Client: The target is a bacterial ArsR/SmtB family metalloregulator transcription factor: MEDSTGIDAAAMVAHRGEASGLLKTLANEKRLVICCLLLGGDHTVAELNGALDLSQSALSQHLAVLREADVVRCHRVGQHVRYTLASGPALAVIRALHASFCSP

The starting nanobody, numbered sequentially, is: QVQLVESGGGLVQAGGTLKLSCAASGSISSIFYMAWYRQAPGKQRELVASILSDRYIFYADSVKGRFTISKDNAENTLYLRMNSLKPEDTAVYYCKAVSVLDGETYEYWGQGTQVTVSS

In silico complex, binder last:
């Protein structure tokens, strides 16, 4: 059942745990910055760490949280691990936040 | 819809200084990420420096302390000031911009500007 916005309220209630978990994962200033960096292109851990004032362990913990929530994915390129945003609901939320706060 | 034009490259002796410019035009208000990449002959393109939302700055280890990225919002121009240049900095330097518009992400690249550092 959808209204004029394309929102199916019954489906959202059915998935409320997953949706809430995603929002909690994104409700962190450092993780939002990580996501915005990855919206700019894939990055190695070293590139992410160099852009953020975080210890390596703090960055690793944030990346683990993001991976577990399927917000980011990683893959090996040679000897380096590169991170990307996962396609799916997290990406849509990140883009919506950008549209709301960063558009003129 | 966004055009990026690099300039300021050239031939310089080791230890020298260059300032690269990247002029952005078109639908630029939605740009949130700008970066400099470089590609040396036979190598993959690599990130040199970036600026996210005029606030979060990254430098590759090979250039940290020597290069400075900056942006002039009035002129919509991204800069890379390169001091203490080394022959290893020889490459084509590319400007990148990323925007989000109508829920979609767009990447834009300039044509590149050659930097040659002689020993």
């Amino acid at each position: 059942m959808e209204d004029s916005t394309g929102i199916d309220a019954a489906a959202m209630v059915a998935h409320r745990g997953e949706a809430s978990g995603l929002l909690k994962t994104l409700a962190n200033e450092k993780r939002l910055v990580i996501c915005c960096l990855l919206l700019g292109g894939d990055h190695t851990v070293a590139e992410l760490n160099g852009a953020l004032d975080l210890s390596q362990s703090a960055l690793s913990q944030h990346l683990a949280v993001l991976r577990e929530a399927d917000v980011v994915r990683c893959h090996r390129v040679g000897q380096h691990v590169r991170y990307t945003l996962a396609s799916g609901p997290a990406l849509a939320v990140i883009r919506a936040l950008h549209a709301s706060f960063c558009s003129p | 819809q966004v055009q990026l034009v690099e300039s300021g490259g050239g031939l310089v002796q080791a230890g020298g200084t260059l300032k690269l410019s990247c002029a952005a035009s078109g639908s630029i208000s939605s740009i949130f990420y700008m970066a400099w990449y470089r590609q040396a002959p036979g190598k993959q393109r690599e990130l040199v420096a970036s600026i996210l939302s005029d606030r979060y700055i990254f430098y590759a280890d090979s250039v940290k302390g020597r290069f400075t990225i900056s942006k002039d919002n009035a002129e919509n121009t991204l800069y890379l000031r390169m001091n203490s240049l080394k022959p290893e900095d020889t490459a084509v330097y590319y400007c990148k911009a990323v925007s989000v518009l109508d829920g979609e992400t767009y990447e834009y690249w300039g044509q590149g500007t050659q930097v040659t550092v002689s020993s």

Consultant: All structures and effects here are a model's predictions, plausible but unverified by experiment.

Client: What happens with p.Tyr56Val and p.Gly103Val in the binder?

Consultant: Predicted binding is much weaker, with no reliable pose. In the starting design, Tyr56 in CDR2 rests against target Val33, and the Gly103 backbone in CDR3 hydrogen-bonds to target Arg95. Valine may shorten the first contact or stiffen the loop at the second.

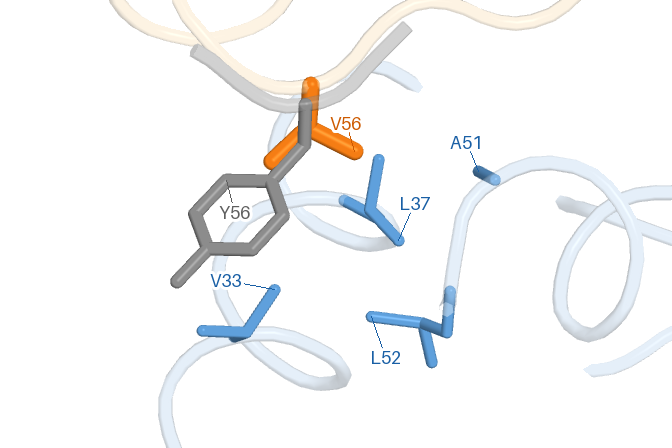
Binder p.Tyr56Val near target Val33 and Leu52, with the old side chain gray, the new one orange and target residues blue. These views use one predicted model apiece and draw its polar contacts as dashes; some don't hold up in repeat predictions, and the text doesn't count them.

Client: And p.Leu52Ile with p.Val100Phe?

Consultant: This candidate comes out far behind in the prediction. Binder Leu52 normally packs against target Cys36 and Leu37, and Val100 against target Leu39, Arg95 and His98. Both positions stay hydrophobic, yet the pose becomes uncertain, so shape may matter.

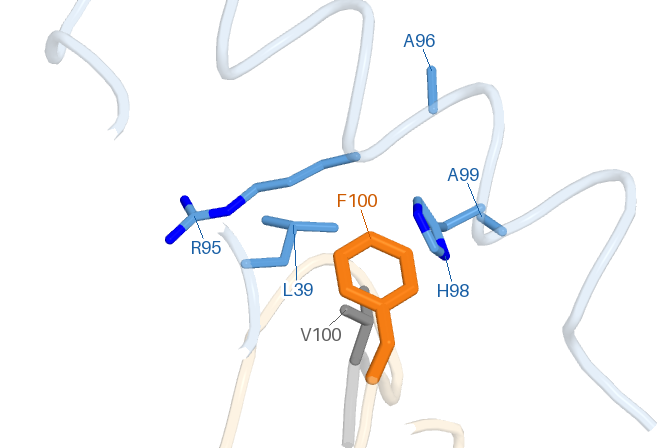
Binder p.Val100Phe beside target Leu39, Arg95 and His98.

Client: What about p.Tyr33Phe with p.Leu52Ile?

Consultant: Predicted affinity falls sharply, and placement is again unclear. Binder Tyr33 in CDR1 lies against target Gly40 and hydrogen-bonds to His43. Phenylalanine lacks the hydroxyl for that bond, though isoleucine's earlier branching at 52 could also be responsible.

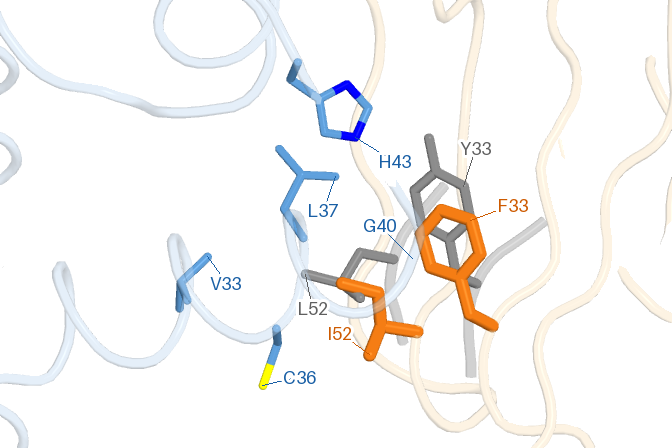
Binder p.Tyr33Phe and p.Leu52Ile near target Cys36, Leu37, Gly40 and His43.

Client: How do p.Phe58Tyr and p.Glu104Gly fare?

Consultant: They come out ahead in the prediction, and both enter the best design so far. Binder Tyr58 covers target Glu47, Gly50 and Ala51 as phenylalanine does, while position 104 only grazes target Arg95 either way. These contacts don't explain the gain; a hydroxyl suited to polar surroundings or a more flexible CDR3 might.

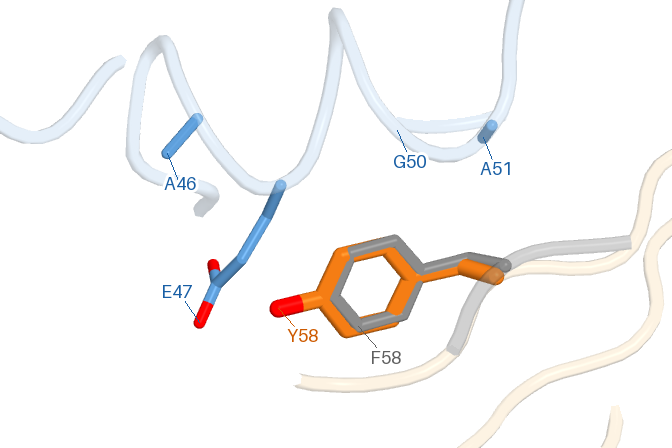
Binder p.Phe58Tyr against target Glu47, Gly50 and Ala51.

Client: What do p.Phe32Asn and p.Leu52Tyr do?

Consultant: They are expected to reduce affinity. Binder Phe32 packs against target Leu39 and His98; asparagine gives up Leu39 but hydrogen-bonds to His98 and the Cys102 backbone. Binder Tyr52 keeps leucine's contacts and also bonds to His98. Val100 gains contact with target Leu39, while Gly103 loses its bond to Arg95. The new bonds may not repay the cost of burying polar groups.

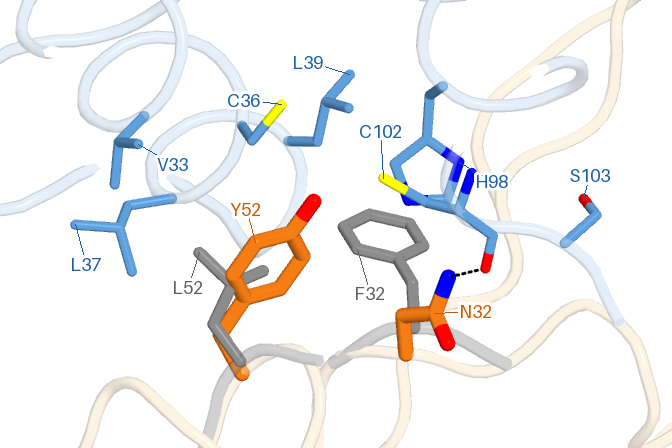
Binder p.Phe32Asn and p.Leu52Tyr near target Cys36, Leu37, His98 and Cys102.

Client: And p.Ser29Leu, p.Phe32Leu and p.Gly103Ala together?

Consultant: Predicted binding is far weaker. Binder position 29 still touches target Pro104, and 32 still meets Leu39 and His98, though with a smaller side chain. Ala103 loses glycine's bond to target Arg95, which may contribute, but no replacement can be singled out.

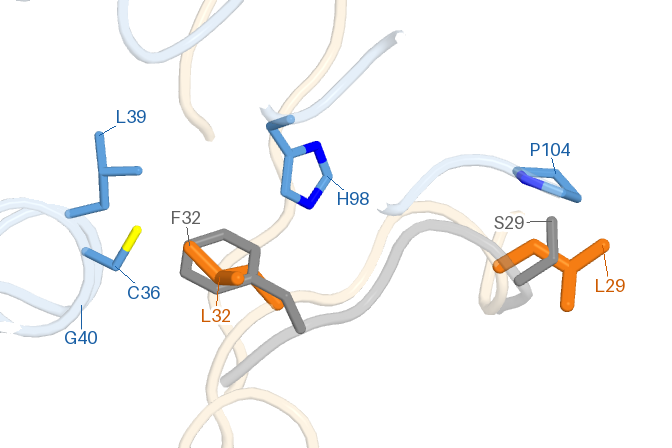
Binder p.Ser29Leu and p.Phe32Leu near target Leu39, His98 and Pro104.

Client: What about p.Ser29Phe with p.Thr105Trp?

Consultant: Predicted affinity drops steeply, and no dependable pose emerges. Binder Ser29 ordinarily touches target Pro104, and Thr105 hydrogen-bonds to target Arg95. Large rings could crowd both sites, and tryptophan removes threonine's hydroxyl.

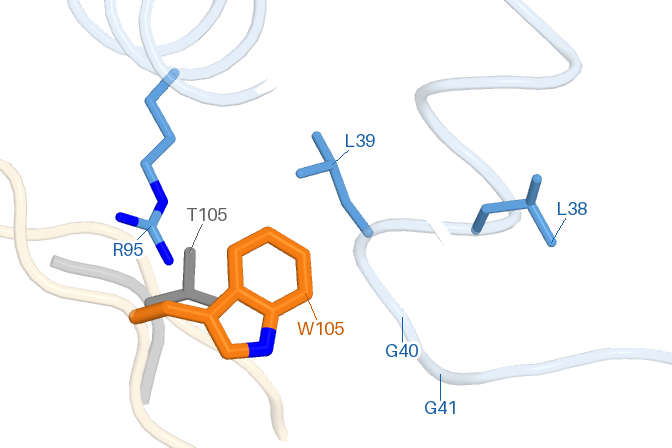
Binder p.Thr105Trp near target Leu39, Gly40 and Arg95.

Client: How about p.Phe32Ile with p.Leu52Met?

Consultant: The pair lands far behind in the prediction, without a settled pose. Isoleucine removes the binder's ring from target Leu39 and His98, while flexible methionine may fit target Cys36 and Leu37 less snugly than leucine.

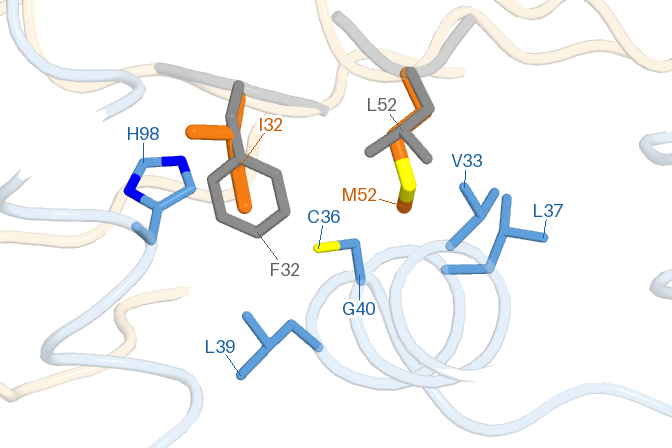
Binder p.Phe32Ile and p.Leu52Met overlaid on the earlier pose, near target Cys36, Leu37, Leu39 and His98.

Client: And p.Leu52Ile with p.Ile57Trp?

Consultant: These are expected to reduce affinity greatly, leaving the pose unresolved. Binder Ile57 only skims target Gly50 and Ala51. The recurring poor results with Ile52 suggest that target Cys36 and Leu37 prefer leucine's shape, although that replacement never appears alone.

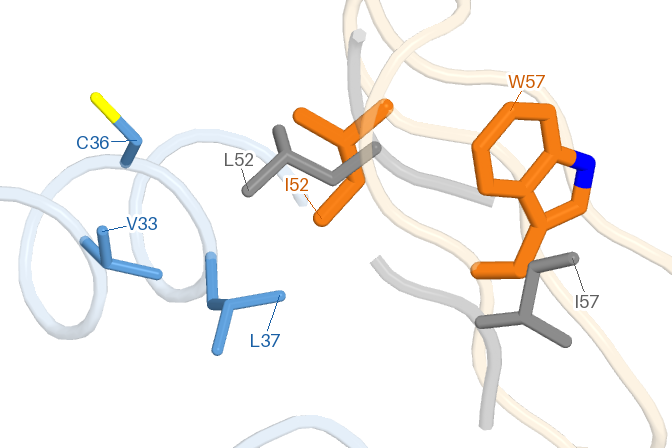
Binder p.Leu52Ile and p.Ile57Trp with target Val33, Cys36 and Leu37.

Client: What comes of p.Ser50Leu and p.Val98Thr?

Consultant: Predicted binding is stronger, so both join the best design so far. Binder Ser50 has no stable contact, whereas leucine brushes target Leu37 and His43. Thr98 keeps valine's packing on target Gly40 and adds a hydrogen bond to its backbone, and binder Val100 gains contact with Leu39. Threonine plausibly suits this exposed backbone by offering a hydroxyl in valine's shape, though Leu50 may share the credit.

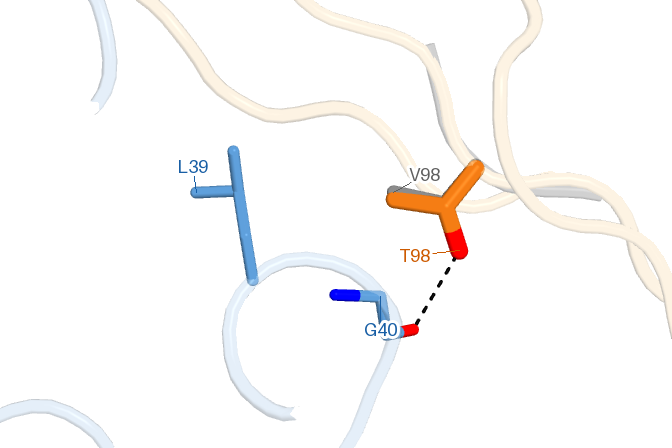
Binder p.Val98Thr beside target Leu39 and Gly40.

Client: What about p.Tyr33Asp with p.Gly104Trp?

Consultant: Predicted affinity falls a long way, and the pose is indeterminate. Aspartate is probably too short to replace binder Tyr33 against target Gly40 and His43. At 104, which just grazes target Arg95, tryptophan could restrict the loop.

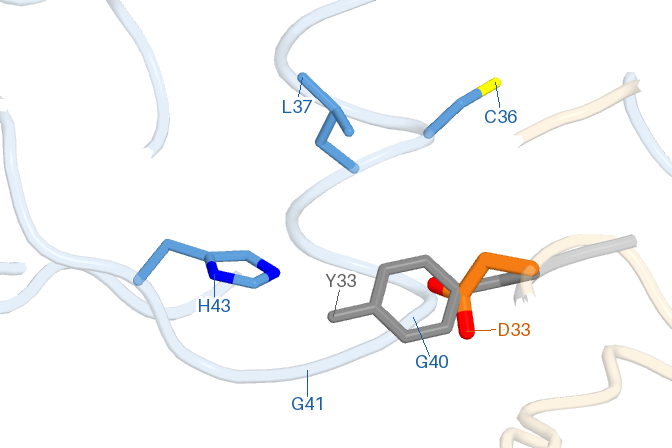
Binder p.Tyr33Asp overlaid on the earlier pose, near target Gly40 and His43.

Client: And p.Tyr33Leu with p.Tyr56Leu?

Consultant: That candidate trails badly in the prediction, with no trustworthy placement. Binder Leu33 cannot supply tyrosine's bond to target His43, and Leu56 removes the ring lying against target Val33 and Leu52. Hydrophobic character alone seems insufficient at one or both sites.

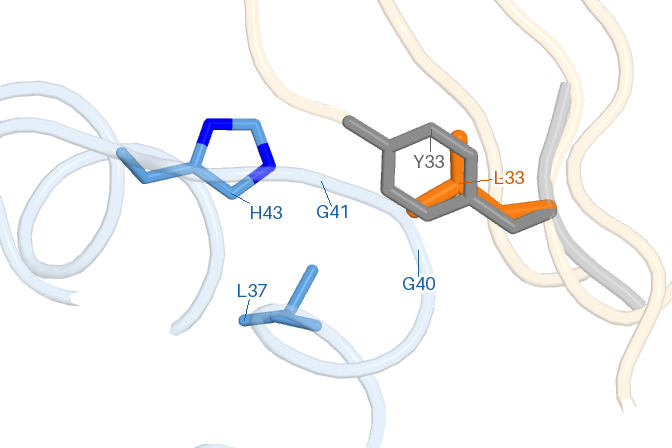
Binder p.Tyr33Leu overlaid on the earlier pose, near target Gly40 and His43.

Client: How do p.Tyr33Gln and p.Leu50Ser compare?

Consultant: Predicted binding is much weaker, and the pose is uncertain. Glutamine can hydrogen-bond but lacks tyrosine's flat surface for target Gly40 and His43. Restoring binder Ser50 also removes the leucine that lightly touches target Leu37 and His43.

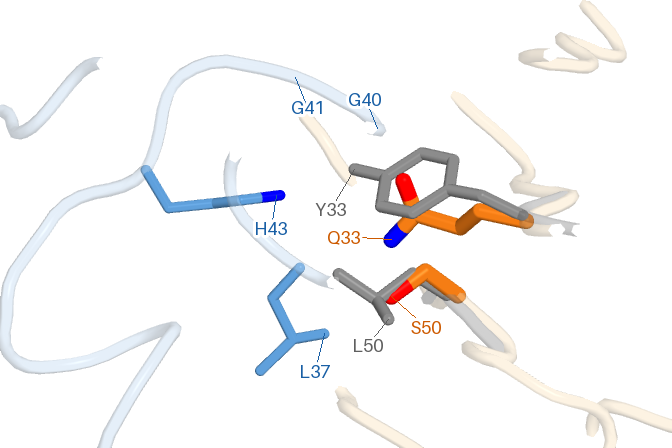
Binder p.Tyr33Gln and p.Leu50Ser overlaid on the earlier pose, near target Leu37, Gly40 and His43.

Client: What about p.Ser29His, p.Tyr56Phe and p.Glu107Asp?

Consultant: Together they are expected to reduce affinity substantially, with no clear pose. The binder gains bulk beside target Pro104, loses a hydroxyl from the ring against Val33 and Leu52, and shortens an acid grazing Gly40. The contacts don't reveal which matters.

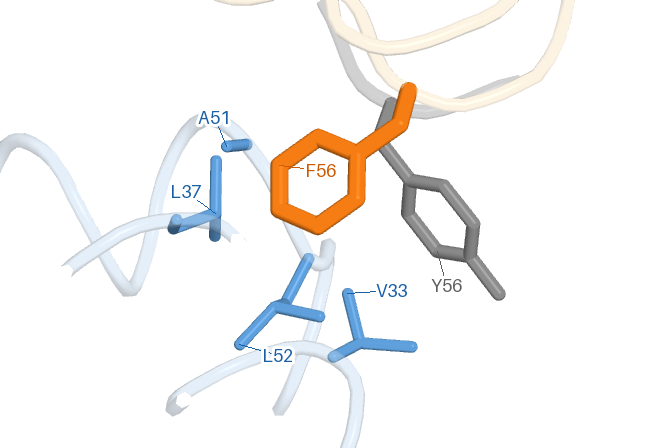
Binder p.Tyr56Phe overlaid on the earlier pose, near target Val33 and Leu52.

Client: And p.Tyr58Phe with p.Glu107Asp?

Consultant: Predicted affinity falls. Both positions keep their contacts, but elsewhere binder Phe32 leaves target Gly40, Thr98 loses its bond to Gly40, and Val100 loses contact with Leu39. This suggests a shift across the interface and fits a preference for Tyr58, though Asp107 could be responsible.

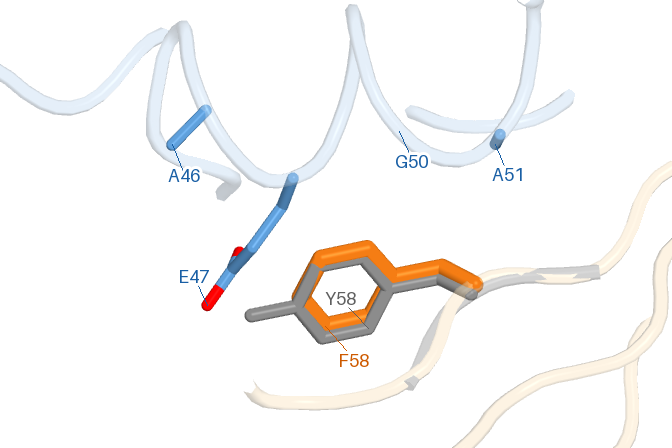
Binder p.Tyr58Phe against target Glu47, Gly50 and Ala51.

Client: What happens with p.Ile31Leu, p.Phe32Thr and p.Gly103Leu?

Consultant: Predicted affinity rises, and all three pass into the best design so far. Binder position 31 has no lasting contact either way. Thr32 gives up phenylalanine's contacts with target Leu39 and Gly40, hydrogen-bonds to His98, and packs against His98, Cys102 and Ser103. Binder Ser53 now bonds to the target's Cys102 backbone, and Asp54 meets Pro104.

The smaller residue may let the target's C-terminal end settle closer, although the earlier Asn32 candidate shows that a bond to His98 is no guarantee. Binder Leu103 merely grazes target Arg95, so glycine's bond there appears dispensable in this setting.

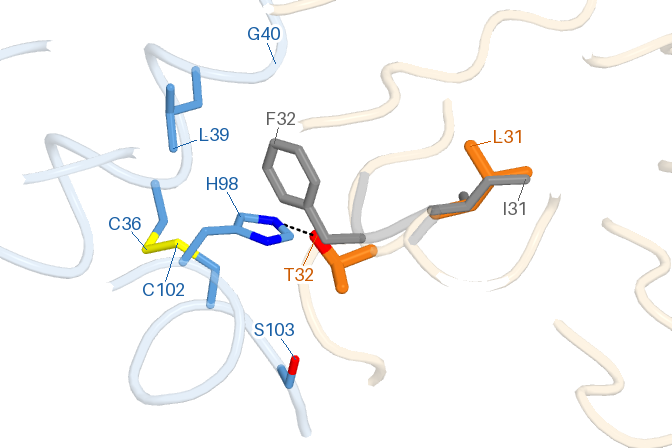
Binder p.Ile31Leu and p.Phe32Thr near target His98, Cys102 and Ser103.

Client: How about p.Leu101Ile with p.Asp102Glu?

Consultant: Predicted binding is essentially unchanged, so neither is kept. Binder position 101 still brushes target Arg95, while 102 goes from a glancing contact to a backbone hydrogen bond with it. An exposed bond may gain little over bonding to water.

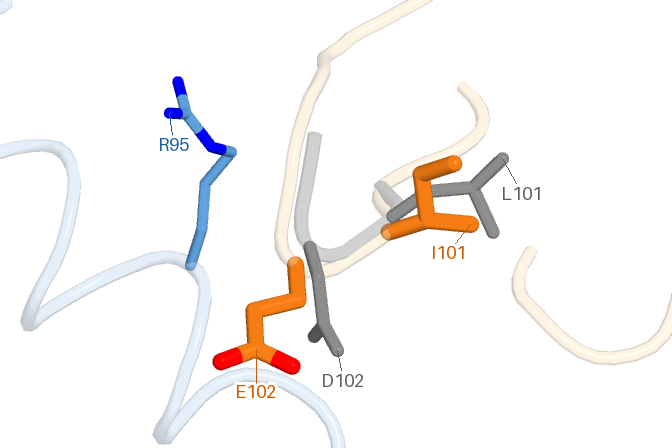
Binder p.Leu101Ile and p.Asp102Glu beside target Arg95.

Client: And p.Tyr58Phe, p.Lys96Asn and p.Leu101Glu?

Consultant: They come out far behind in the prediction, with no credible pose. Asparagine probably cannot reach the target's Gly40 backbone, to which binder Lys96 hydrogen-bonds. The ring over target Glu47, Gly50 and Ala51 also loses its hydroxyl, and 101 becomes charged near Arg95, so the cause is ambiguous.

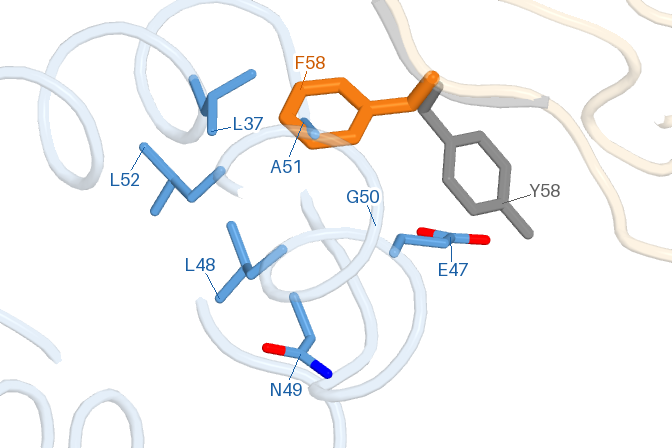
Binder p.Tyr58Phe overlaid on the earlier pose, near target Glu47, Gly50 and Ala51.

Client: What about p.Tyr58His with p.Leu101Glu?

Consultant: Predicted binding is far weaker. Binder His58 keeps target Glu47 and Ala51 but loses Gly50, suggesting that the smaller ring covers this helix less well. Glu101, like leucine, only skims target Arg95, with no salt bridge evident despite the opposite charges.

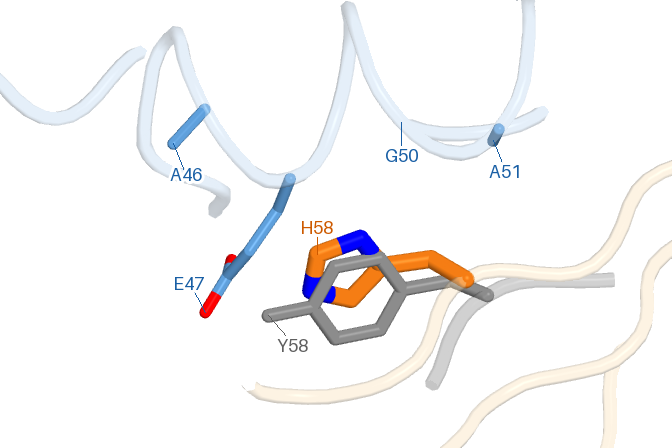
Binder p.Tyr58His near target Glu47, Gly50 and Ala51.

Client: Which design is best overall?

Consultant: The one carrying p.Ile31Leu, p.Phe32Thr, p.Ser50Leu, p.Phe58Tyr, p.Val98Thr, p.Gly103Leu and p.Glu104Gly. Its predicted binding is much stronger than the starting design's, and its interface is confidently modelled.

Its sequence is: QVQLVESGGGLVQAGGTLKLSCAASGSISSLTYMAWYRQAPGKQRELVALILSDRYIYYADSVKGRFTISKDNAENTLYLRMNSLKPEDTAVYYCKATSVLDLGTYEYWGQGTQVTVSS

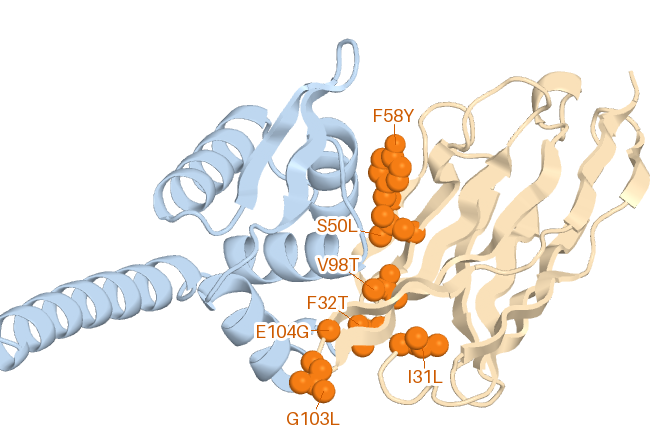
The whole final complex, with the target pale blue, the binder pale orange and side chains differing from the start as orange spheres.

Client: What does this target want from a binder?

Consultant: The predictions favor well-fitted packing on its helices: binder Leu52 against target Cys36 and Leu37, Tyr56 against Val33 and Leu52, and compact Val100 against Leu39, Arg95 and His98. Tyr58 covers target Glu47, Gly50 and Ala51, with framework Leu47 also meeting Glu47.

Around these, they favor hydrogen-bonding side chains of suitable reach: binder Tyr33 to target His43, Lys96 and Thr98 to the Gly40 backbone, small Thr32 to His98, and Ser53 to the Cys102 backbone.

They argue against replacing the binder's Tyr33, Leu52, Tyr56 or Tyr58, adding bulk at 29, or placing glutamate at 101. Because replacements come in groups, each preference is an inference, and extra hydrogen bonds alone do not ensure stronger predicted binding.